Client: The target is an HMG box domain-containing protein from Diversispora epigaea.

Target sequence: MNSFDTLLANINRNNIHPPPEIEEVLNFFNSKKPMRDYNRCHTYKIFRYSVAKECKRIGEFNAILIGRTTNHLWNTSTSQEKAEYFNLAQRLYKKNKIYPTRRSSERKSITTVI

Starting antibody Fv: VH: QVQLVQSGAEVKKPGSSVKVSCKASGGSISKMLISWVRQAPGQGLEWMGWIFTKGGSTNYAQKFQGRVIITADESSNTAYMELNSLKSEDTAVYYCAKDDSDEEQLLFFLDLRGFDIWGQGTMVTVSS VL: DIVLTQTPLSLPVSLGDQASISCRSSQSLVDKDGDIDLHWYLQKPGQSPKLLIYKVSDRASGVPDRFSGSGSGTDFTLKISRVEAEDLGVYFCSQADYTGIITFGAGTKLELK

Computed backbone of the complex, before any changes:
Amino acid sequence: MNSFDTLLANINRNNIHPPPEIEEVLNFFNSKKPMRDYNRCHTYKIFRYSVAKECKRIGEFNAILIGRTTNHLWNTSTSQEKAEYFNLAQRLYKKNKIYPTRRSSERKSITTVI
Amino acid sequence: QVQLVQSGAEVKKPGSSVKVSCKASGGSISKMLISWVRQAPGQGLEWMGWIFTKGGSTNYAQKFQGRVIITADESSNTAYMELNSLKSEDTAVYYCAKDDSDEEQLLFFLDLRGFDIWGQGTMVTVSS
Amino acid sequence: DIVLTQTPLSLPVSLGDQASISCRSSQSLVDKDGDIDLHWYLQKPGQSPKLLIYKVSDRASGVPDRFSGSGSGTDFTLKISRVEAEDLGVYFCSQADYTGIITFGAGTKLELK
């Protein structure tokens, strides 16, 4: 059994569906670099967060393998399961527009010689 | 501030191997995603692969699968790119480059933000 | 692998001109979460490439505001509002897919008429 099949066999889908609570997601993403100009927390990214969290619980940290696993699990999710993640993404986008994260200061991270 | 300094130019014969080093300063190389990118004379940029030690992963362009080995040594804070079975078309400048993304974004998402720090390049010439 | 096609391959300009460079991908770069990992670099003669724009439109540190990026789907554009001498060189677009496979466009040489 290859590493992909092994990881899939060990994943507990109940840790992926239903989606996590909005505050968990908000806290994770708001501690990072400033979000982009449009929807910051897209449906796939939130779904990948859940899959990656489950993979790390199992002891798998390989980002390529996690990415393949995410795509597979998304493609085999039901329409209702996908809709629940879409709903969470929309609620997160609306909430994040009201309380945007402060942009990281780029001046602190670079020394320029003129 | 992170800097990447590469080993010096190399002249190689066809069929041999080359190993180019890329020493990081200003941060731990194990927490960085380090790519290798080459550029043949007068040509464009060609991505070869990357290593992300903290995530336990490497990835290679299909063209280089089986010929390229990318490694990192935490104790010397140095990444390496080894290219085997050299041919004349492997004559190029070889760059190492660090992705701008932070450790957690790499671990969770493999969120690549482009190469913000580049080494100076290493010329590798393959000729008989 | 995703192919990036840049046009034009050579762009002759006069200083002060507006310049526009296109990067077209062989498939949509908008992934399932809407994230677009498309970046732009400038390589000046004899130098390593330098990151200009990341994630379609965000300027890297120290990059002047005369550089702007835009686009979505398969079509992306880098614009320079007023070309200066230090802007001459070869511009590359790049992308990363969700598995971390990276490809570059062939480059666009910005040069004086």

Consultant: Every structure and binding effect here comes from computational prediction, not measurement.

Client: Numbering each chain sequentially, take heavy S57V in CDR-H2, where serine grazes target Asn62 and Ala63. Is predicted binding stronger or weaker?

Consultant: Stronger, so this becomes the best design so far. The binder shifts, and valine rests against target Asn62 and Ile64. Its methyl groups probably suit the greasy isoleucine better than a hydroxyl does.

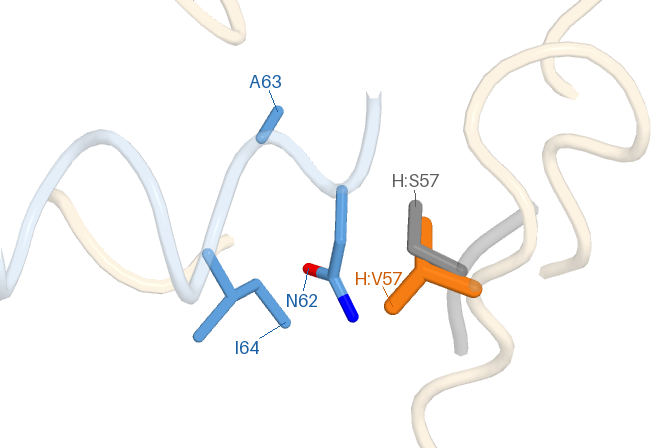
Heavy S57V beside target Asn62, Ala63 and Ile64, with the old side chain gray, the new one orange and the target blue. The close-ups each come from a single predicted structure, whose polar contacts are dashed; the discussion ignores those that don't recur across predictions.

Client: In CDR-L1, light Lys32 lies against target Tyr44, and light Gly34 brushes target His42. Does light K32L+G34S make the modelled binder stickier?

Consultant: No, far less sticky. Leucine meets target Tyr44 and Asn71, and serine meets His42, but the binder moves and heavy Glu104 loses its salt bridge to target Lys56. Either mutation could be responsible.

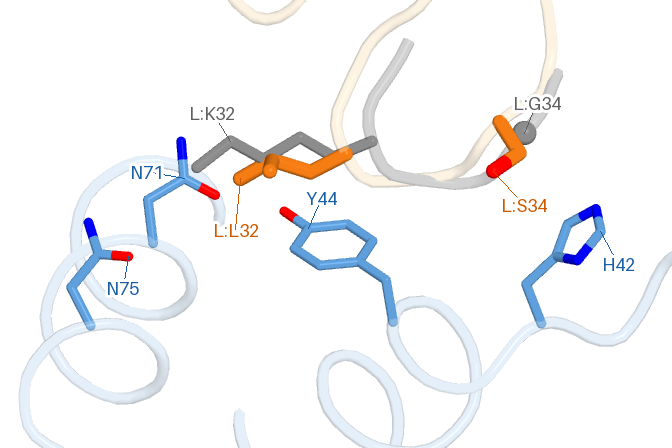
Light K32L+G34S with target His42, Tyr44, Asn71 and Asn75.

Client: What is the predicted effect of light K32R, replacing that same lysine beside target Tyr44?

Consultant: Neutral, so lysine stays for now. Arginine keeps the tyrosine contact and hydrogen-bonds to target Asn71. The two long, positive side chains seem interchangeable here.

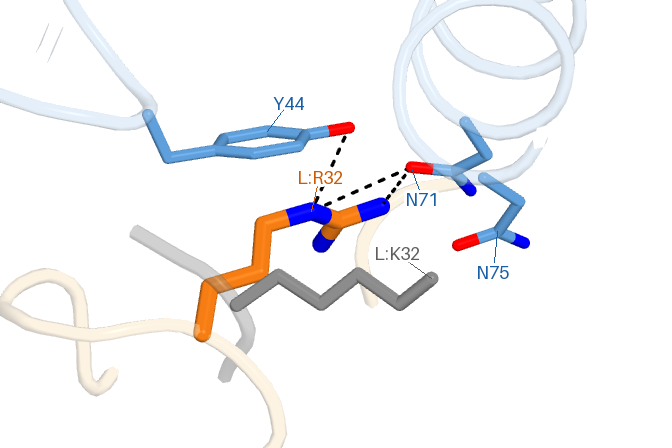
Light K32R with target Tyr44, Asn71 and Asn75.

Client: Heavy Leu110 in CDR-H3 sits against target Ala63. What does L110R do to predicted affinity?

Consultant: Lowers it sharply. The mutant has no reliable docked position, so its contacts are unknown. A long, charged group may fit poorly against that small nonpolar residue.

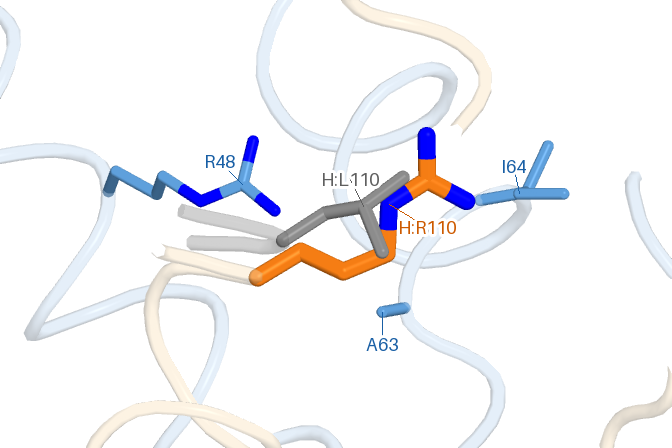
Heavy L110R with target Arg48, Ala63 and Ile64.

Client: Heavy Ser101 in CDR-H3 has no lasting target contact. Is S101Q predicted to bind more strongly or more weakly?

Consultant: More weakly. Glutamine finds no partner either, while the binder shifts, parting heavy Val57 from target Ile64 and heavy Glu104 from target Lys32. The effect may come through loop shape.

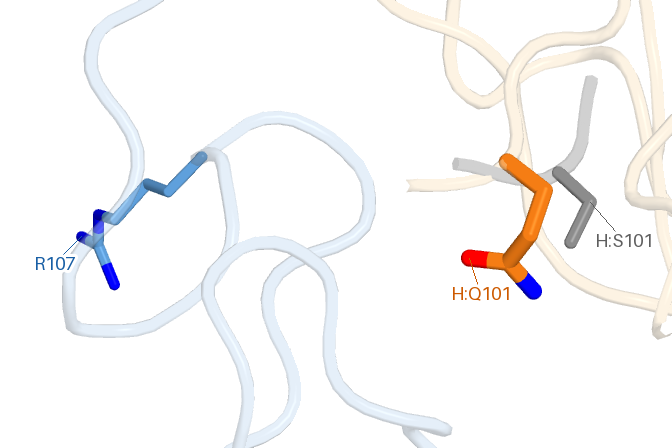
Heavy S101Q with target Arg107.

Client: Heavy Lys54 in CDR-H2 just reaches target Phe61. Does K54M make the modelled binder stickier?

Consultant: No, less sticky. Methionine only skims the ring too, so extra greasiness buys no contact. The binder moves and loses the salt bridge from heavy Glu104 to target Lys56, which may explain the drop.

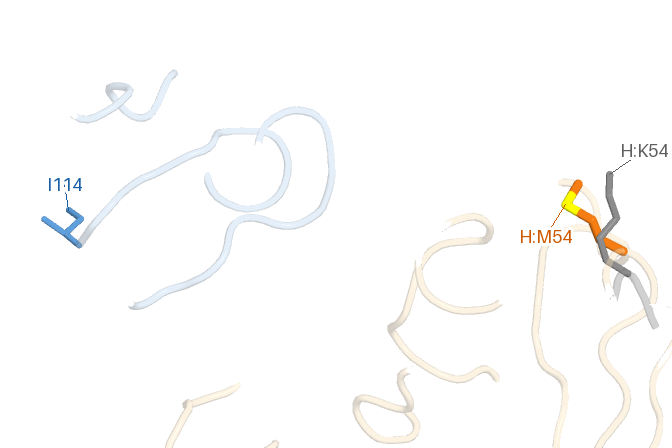
Heavy K54M with target Ile114.

Client: Heavy Leu106 in CDR-H3 grazes target Ala63. What is the computed effect of L106I?

Consultant: Neutral, and leucine stays. Isoleucine is just as peripheral. A shift brings heavy Leu107 against target Lys56 but costs contacts with target Lys32, Asn62 and Ile64, apparently an even trade.

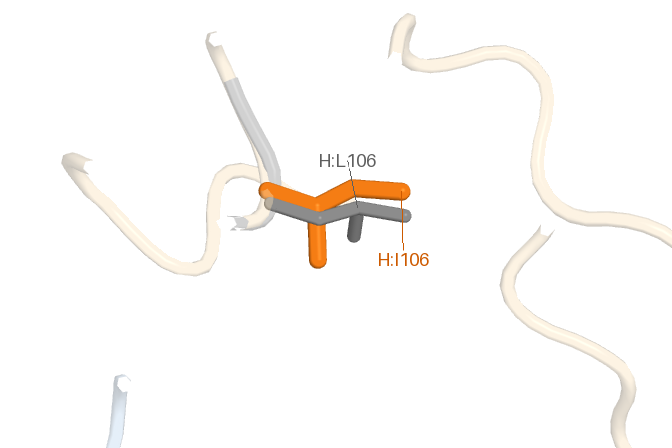
Heavy L106I, with no target residue near enough to draw.

Client: Heavy Gln105 in CDR-H3 brushes target Phe28 and Lys32. What does Q105L do to predicted affinity?

Consultant: Raises it, and the mutation is kept. The binder adjusts, and leucine settles against target Lys32. Lysine has a hydrocarbon stem beneath its charge, which plausibly suits a nonpolar neighbor.

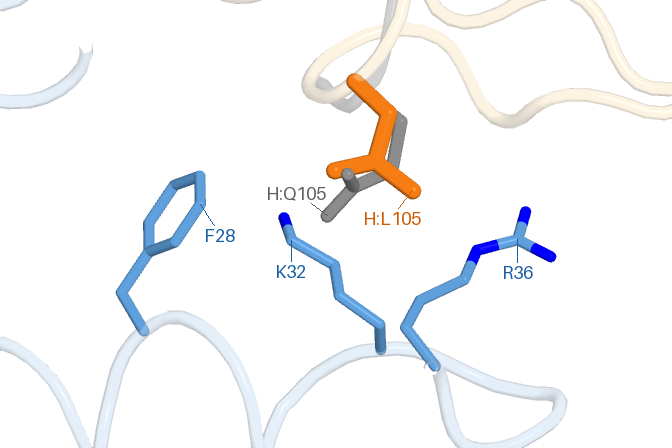
Heavy Q105L with target Phe28, Lys32 and Arg36.

Client: Heavy Arg113 in CDR-H3 lightly touches target Pro34. With R113L, is predicted binding stronger or weaker?

Consultant: Neither; about equal, so arginine stays. Leucine meets target Lys33, and as the binder shifts, heavy Asp111 replaces light Asp35 as the salt-bridge partner of target Lys45. The gains and losses may cancel.

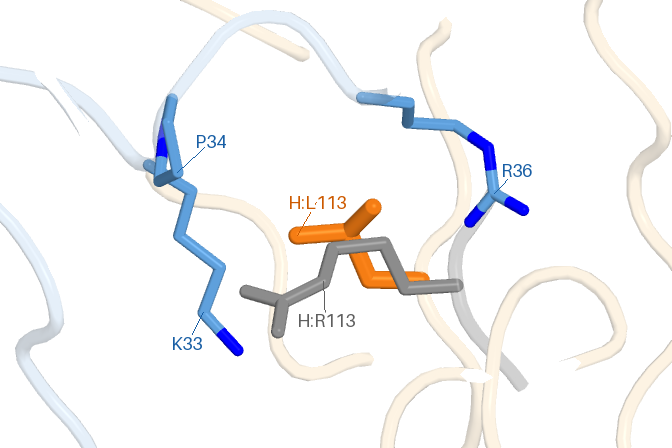
Heavy R113L with target Lys33, Pro34 and Arg36.

Client: Heavy Asn59 in CDR-H2 skims target Ile64. Does N59Y make the modelled binder stickier?

Consultant: No, much less sticky. Tyrosine does lie against the isoleucine, but the binder shifts. The contacts alone don't explain the loss, though the ring may be too bulky here.

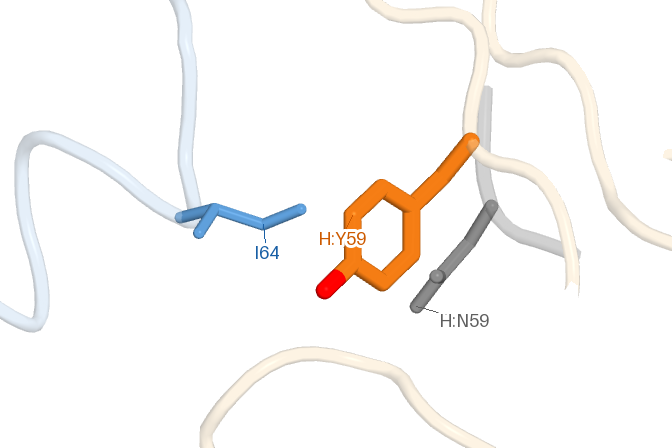
Heavy N59Y with target Ile64.

Client: Consider heavy G55L+D102T+F109Y with light D35L. Heavy Gly55 grazes target Phe61 and Asn62, and heavy Asp102 grazes target Lys32. Heavy Phe109 nestles among target Phe28, Phe29, Lys45, Arg48 and Tyr49, while light Asp35 forms a salt bridge with target Lys45. What is the predicted effect?

Consultant: Strongly negative, with no dependable docking. Adding a hydroxyl in an aromatic pocket or removing a salt bridge could each hurt, but these mutations can't be judged separately.

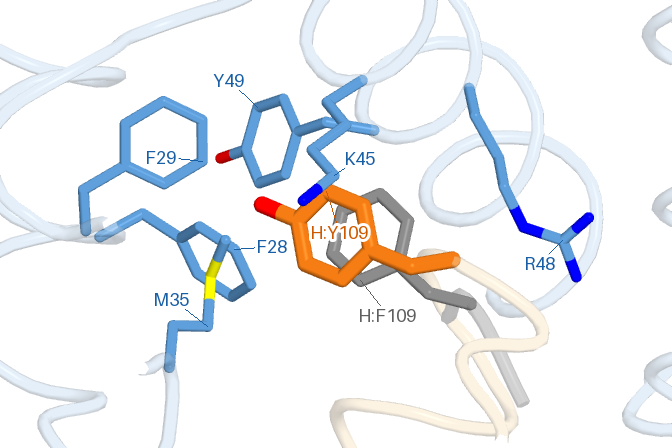
Heavy F109Y with target Phe28, Phe29, Met35, Lys45, Arg48 and Tyr49.

Client: In CDR-H3, heavy Leu107 rests on target Phe61, heavy Arg113 brushes target Pro34, and heavy Phe115 has no steady contact. Light Lys32 touches target Tyr44 and hydrogen-bonds to Asn71. What does heavy L107F+R113G+F115L with light K32R do to predicted affinity?

Consultant: Raises it, and all four carry forward. Heavy Phe107 spans target Ala52, Lys56, Phe61 and Ile66, while heavy Phe108 loses Lys56 as the binder shifts. Heavy Gly113 and Leu115 make no steady contact, and light Arg32 keeps only target Tyr44. The broader reach of Phe107 is a plausible cause, but no mutant isolates it.

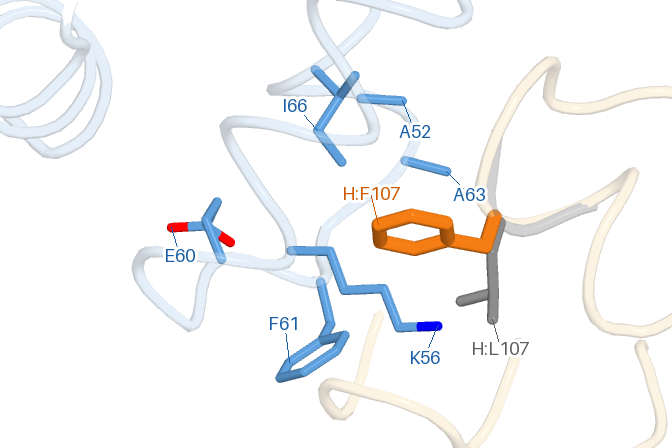
Heavy L107F with target Ala52, Lys56, Glu60, Phe61, Ala63 and Ile66.

Client: In CDR-H3, heavy Asp100 forms a salt bridge with target Arg107, and heavy Gly113 has no lasting contact. With D100G+G113L, is predicted binding stronger or weaker?

Consultant: Stronger, making this the best design so far. Neither new residue holds the target. However, light Arg32 gains a hydrogen bond to target Asn71, and light Asp33 gains bonds to the backbone of target Thr43 and Tyr44. The benefit may be indirect, and neither mutation can take sole credit.

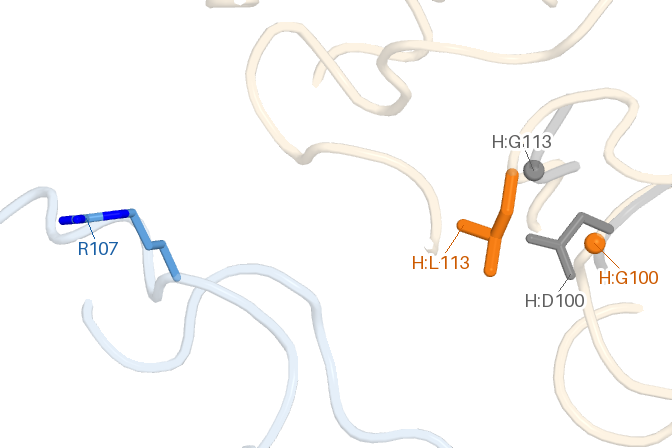
Heavy D100G+G113L with target Arg107.

Client: Heavy Phe108 lies among target Phe28, Tyr49, Ala52 and Lys53, with a backbone hydrogen bond to Arg48. In CDR-L2, light Asp58 grazes target Arg107, while light Ser57 and Arg59 have no steady contact. Does heavy F108K with light S57T+D58S+R59Q make the modelled binder stickier?

Consultant: No, far less sticky. Heavy Lys108 keeps the ring's contacts except target Lys53, and the new light residues make none. Heavy Trp50 and Asn59 also lose target Ile64. A positive charge in an aromatic patch edged by basic residues is the likely problem, though the light mutations may contribute.

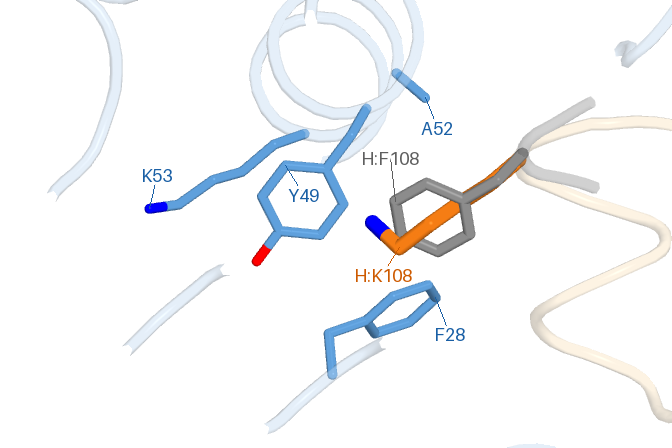
Heavy F108K with target Phe28, Tyr49, Ala52 and Lys53.

Client: Light Tyr54, in the framework, has no steady contact, and light Asp58 just reaches target Arg107. What is the computed effect of Y54F+D58E?

Consultant: Neutral, so neither is kept. Neither new residue engages the target, which probably explains why these conservative swaps matter little.

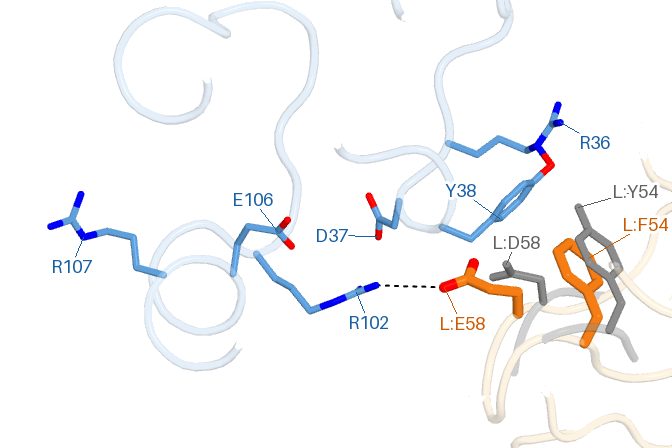
Light Y54F+D58E with target Arg36, Asp37, Tyr38, Arg102, Glu106 and Arg107.

Client: Heavy Val57 sits against target Asn62 and Ile64. What does V57L do to predicted affinity?

Consultant: Nothing meaningful, so valine stays. Leucine adds target Ala63, but heavy Lys54 loses target Phe61. Either nonpolar side chain seems to serve.

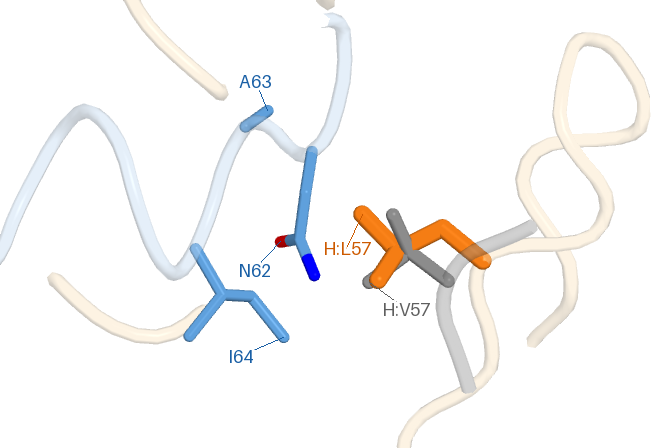
Heavy V57L with target Asn62, Ala63 and Ile64.

Client: Which design is best overall?

Consultant: The one carrying heavy S57V+D100G+Q105L+L107F+R113L+F115L and light K32R. It has a confidently modelled interface and is predicted to bind far better than the start.

Its sequence: VH: QVQLVQSGAEVKKPGSSVKVSCKASGGSISKMLISWVRQAPGQGLEWMGWIFTKGGVTNYAQKFQGRVIITADESSNTAYMELNSLKSEDTAVYYCAKDGSDEELLFFFLDLLGLDIWGQGTMVTVSS VL: DIVLTQTPLSLPVSLGDQASISCRSSQSLVDRDGDIDLHWYLQKPGQSPKLLIYKVSDRASGVPDRFSGSGSGTDFTLKISRVEAEDLGVYFCSQADYTGIITFGAGTKLELK

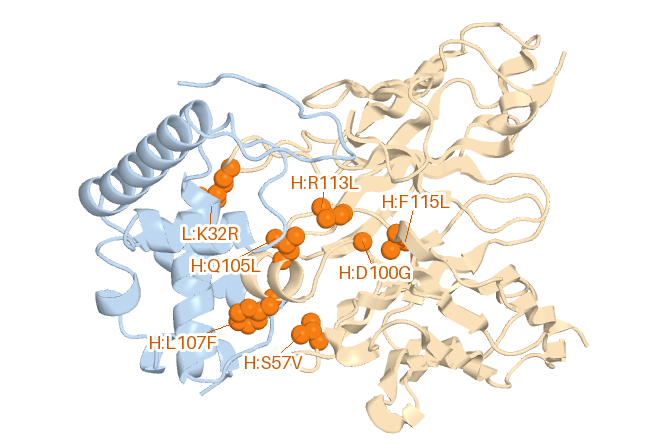
The final complex, with the target pale blue, the binder pale orange and side chains that differ from the start as orange spheres.

Client: What does this target want from a binder?

Consultant: The predictions favor a nonpolar CDR-H3 core. Heavy Phe108 and Phe109 cover the patch around target Phe28 and Tyr49, heavy Phe107 reaches target Phe61 and Ile66, and heavy Leu110 covers target Ala63. Leucine is favored at heavy 105, and valine or leucine at heavy 57, beside target Ile64.

Around that core, the modelled interface is polar. Heavy Glu104 pairs with target Lys32, and heavy Asp111 and light Asp35 with target Lys45. Light Asp33 bonds to the backbone of target residues 43 to 45, and lysine or arginine at light 32 suits target Tyr44 and Asn71.

The predictions argue against arginine at heavy 110, tyrosine at heavy 59, methionine at heavy 54 and glutamine at heavy 101. Lysine at heavy 108, tyrosine at heavy 109 and leucine at light 32 or 35 are also suspect, though each appears only in combination.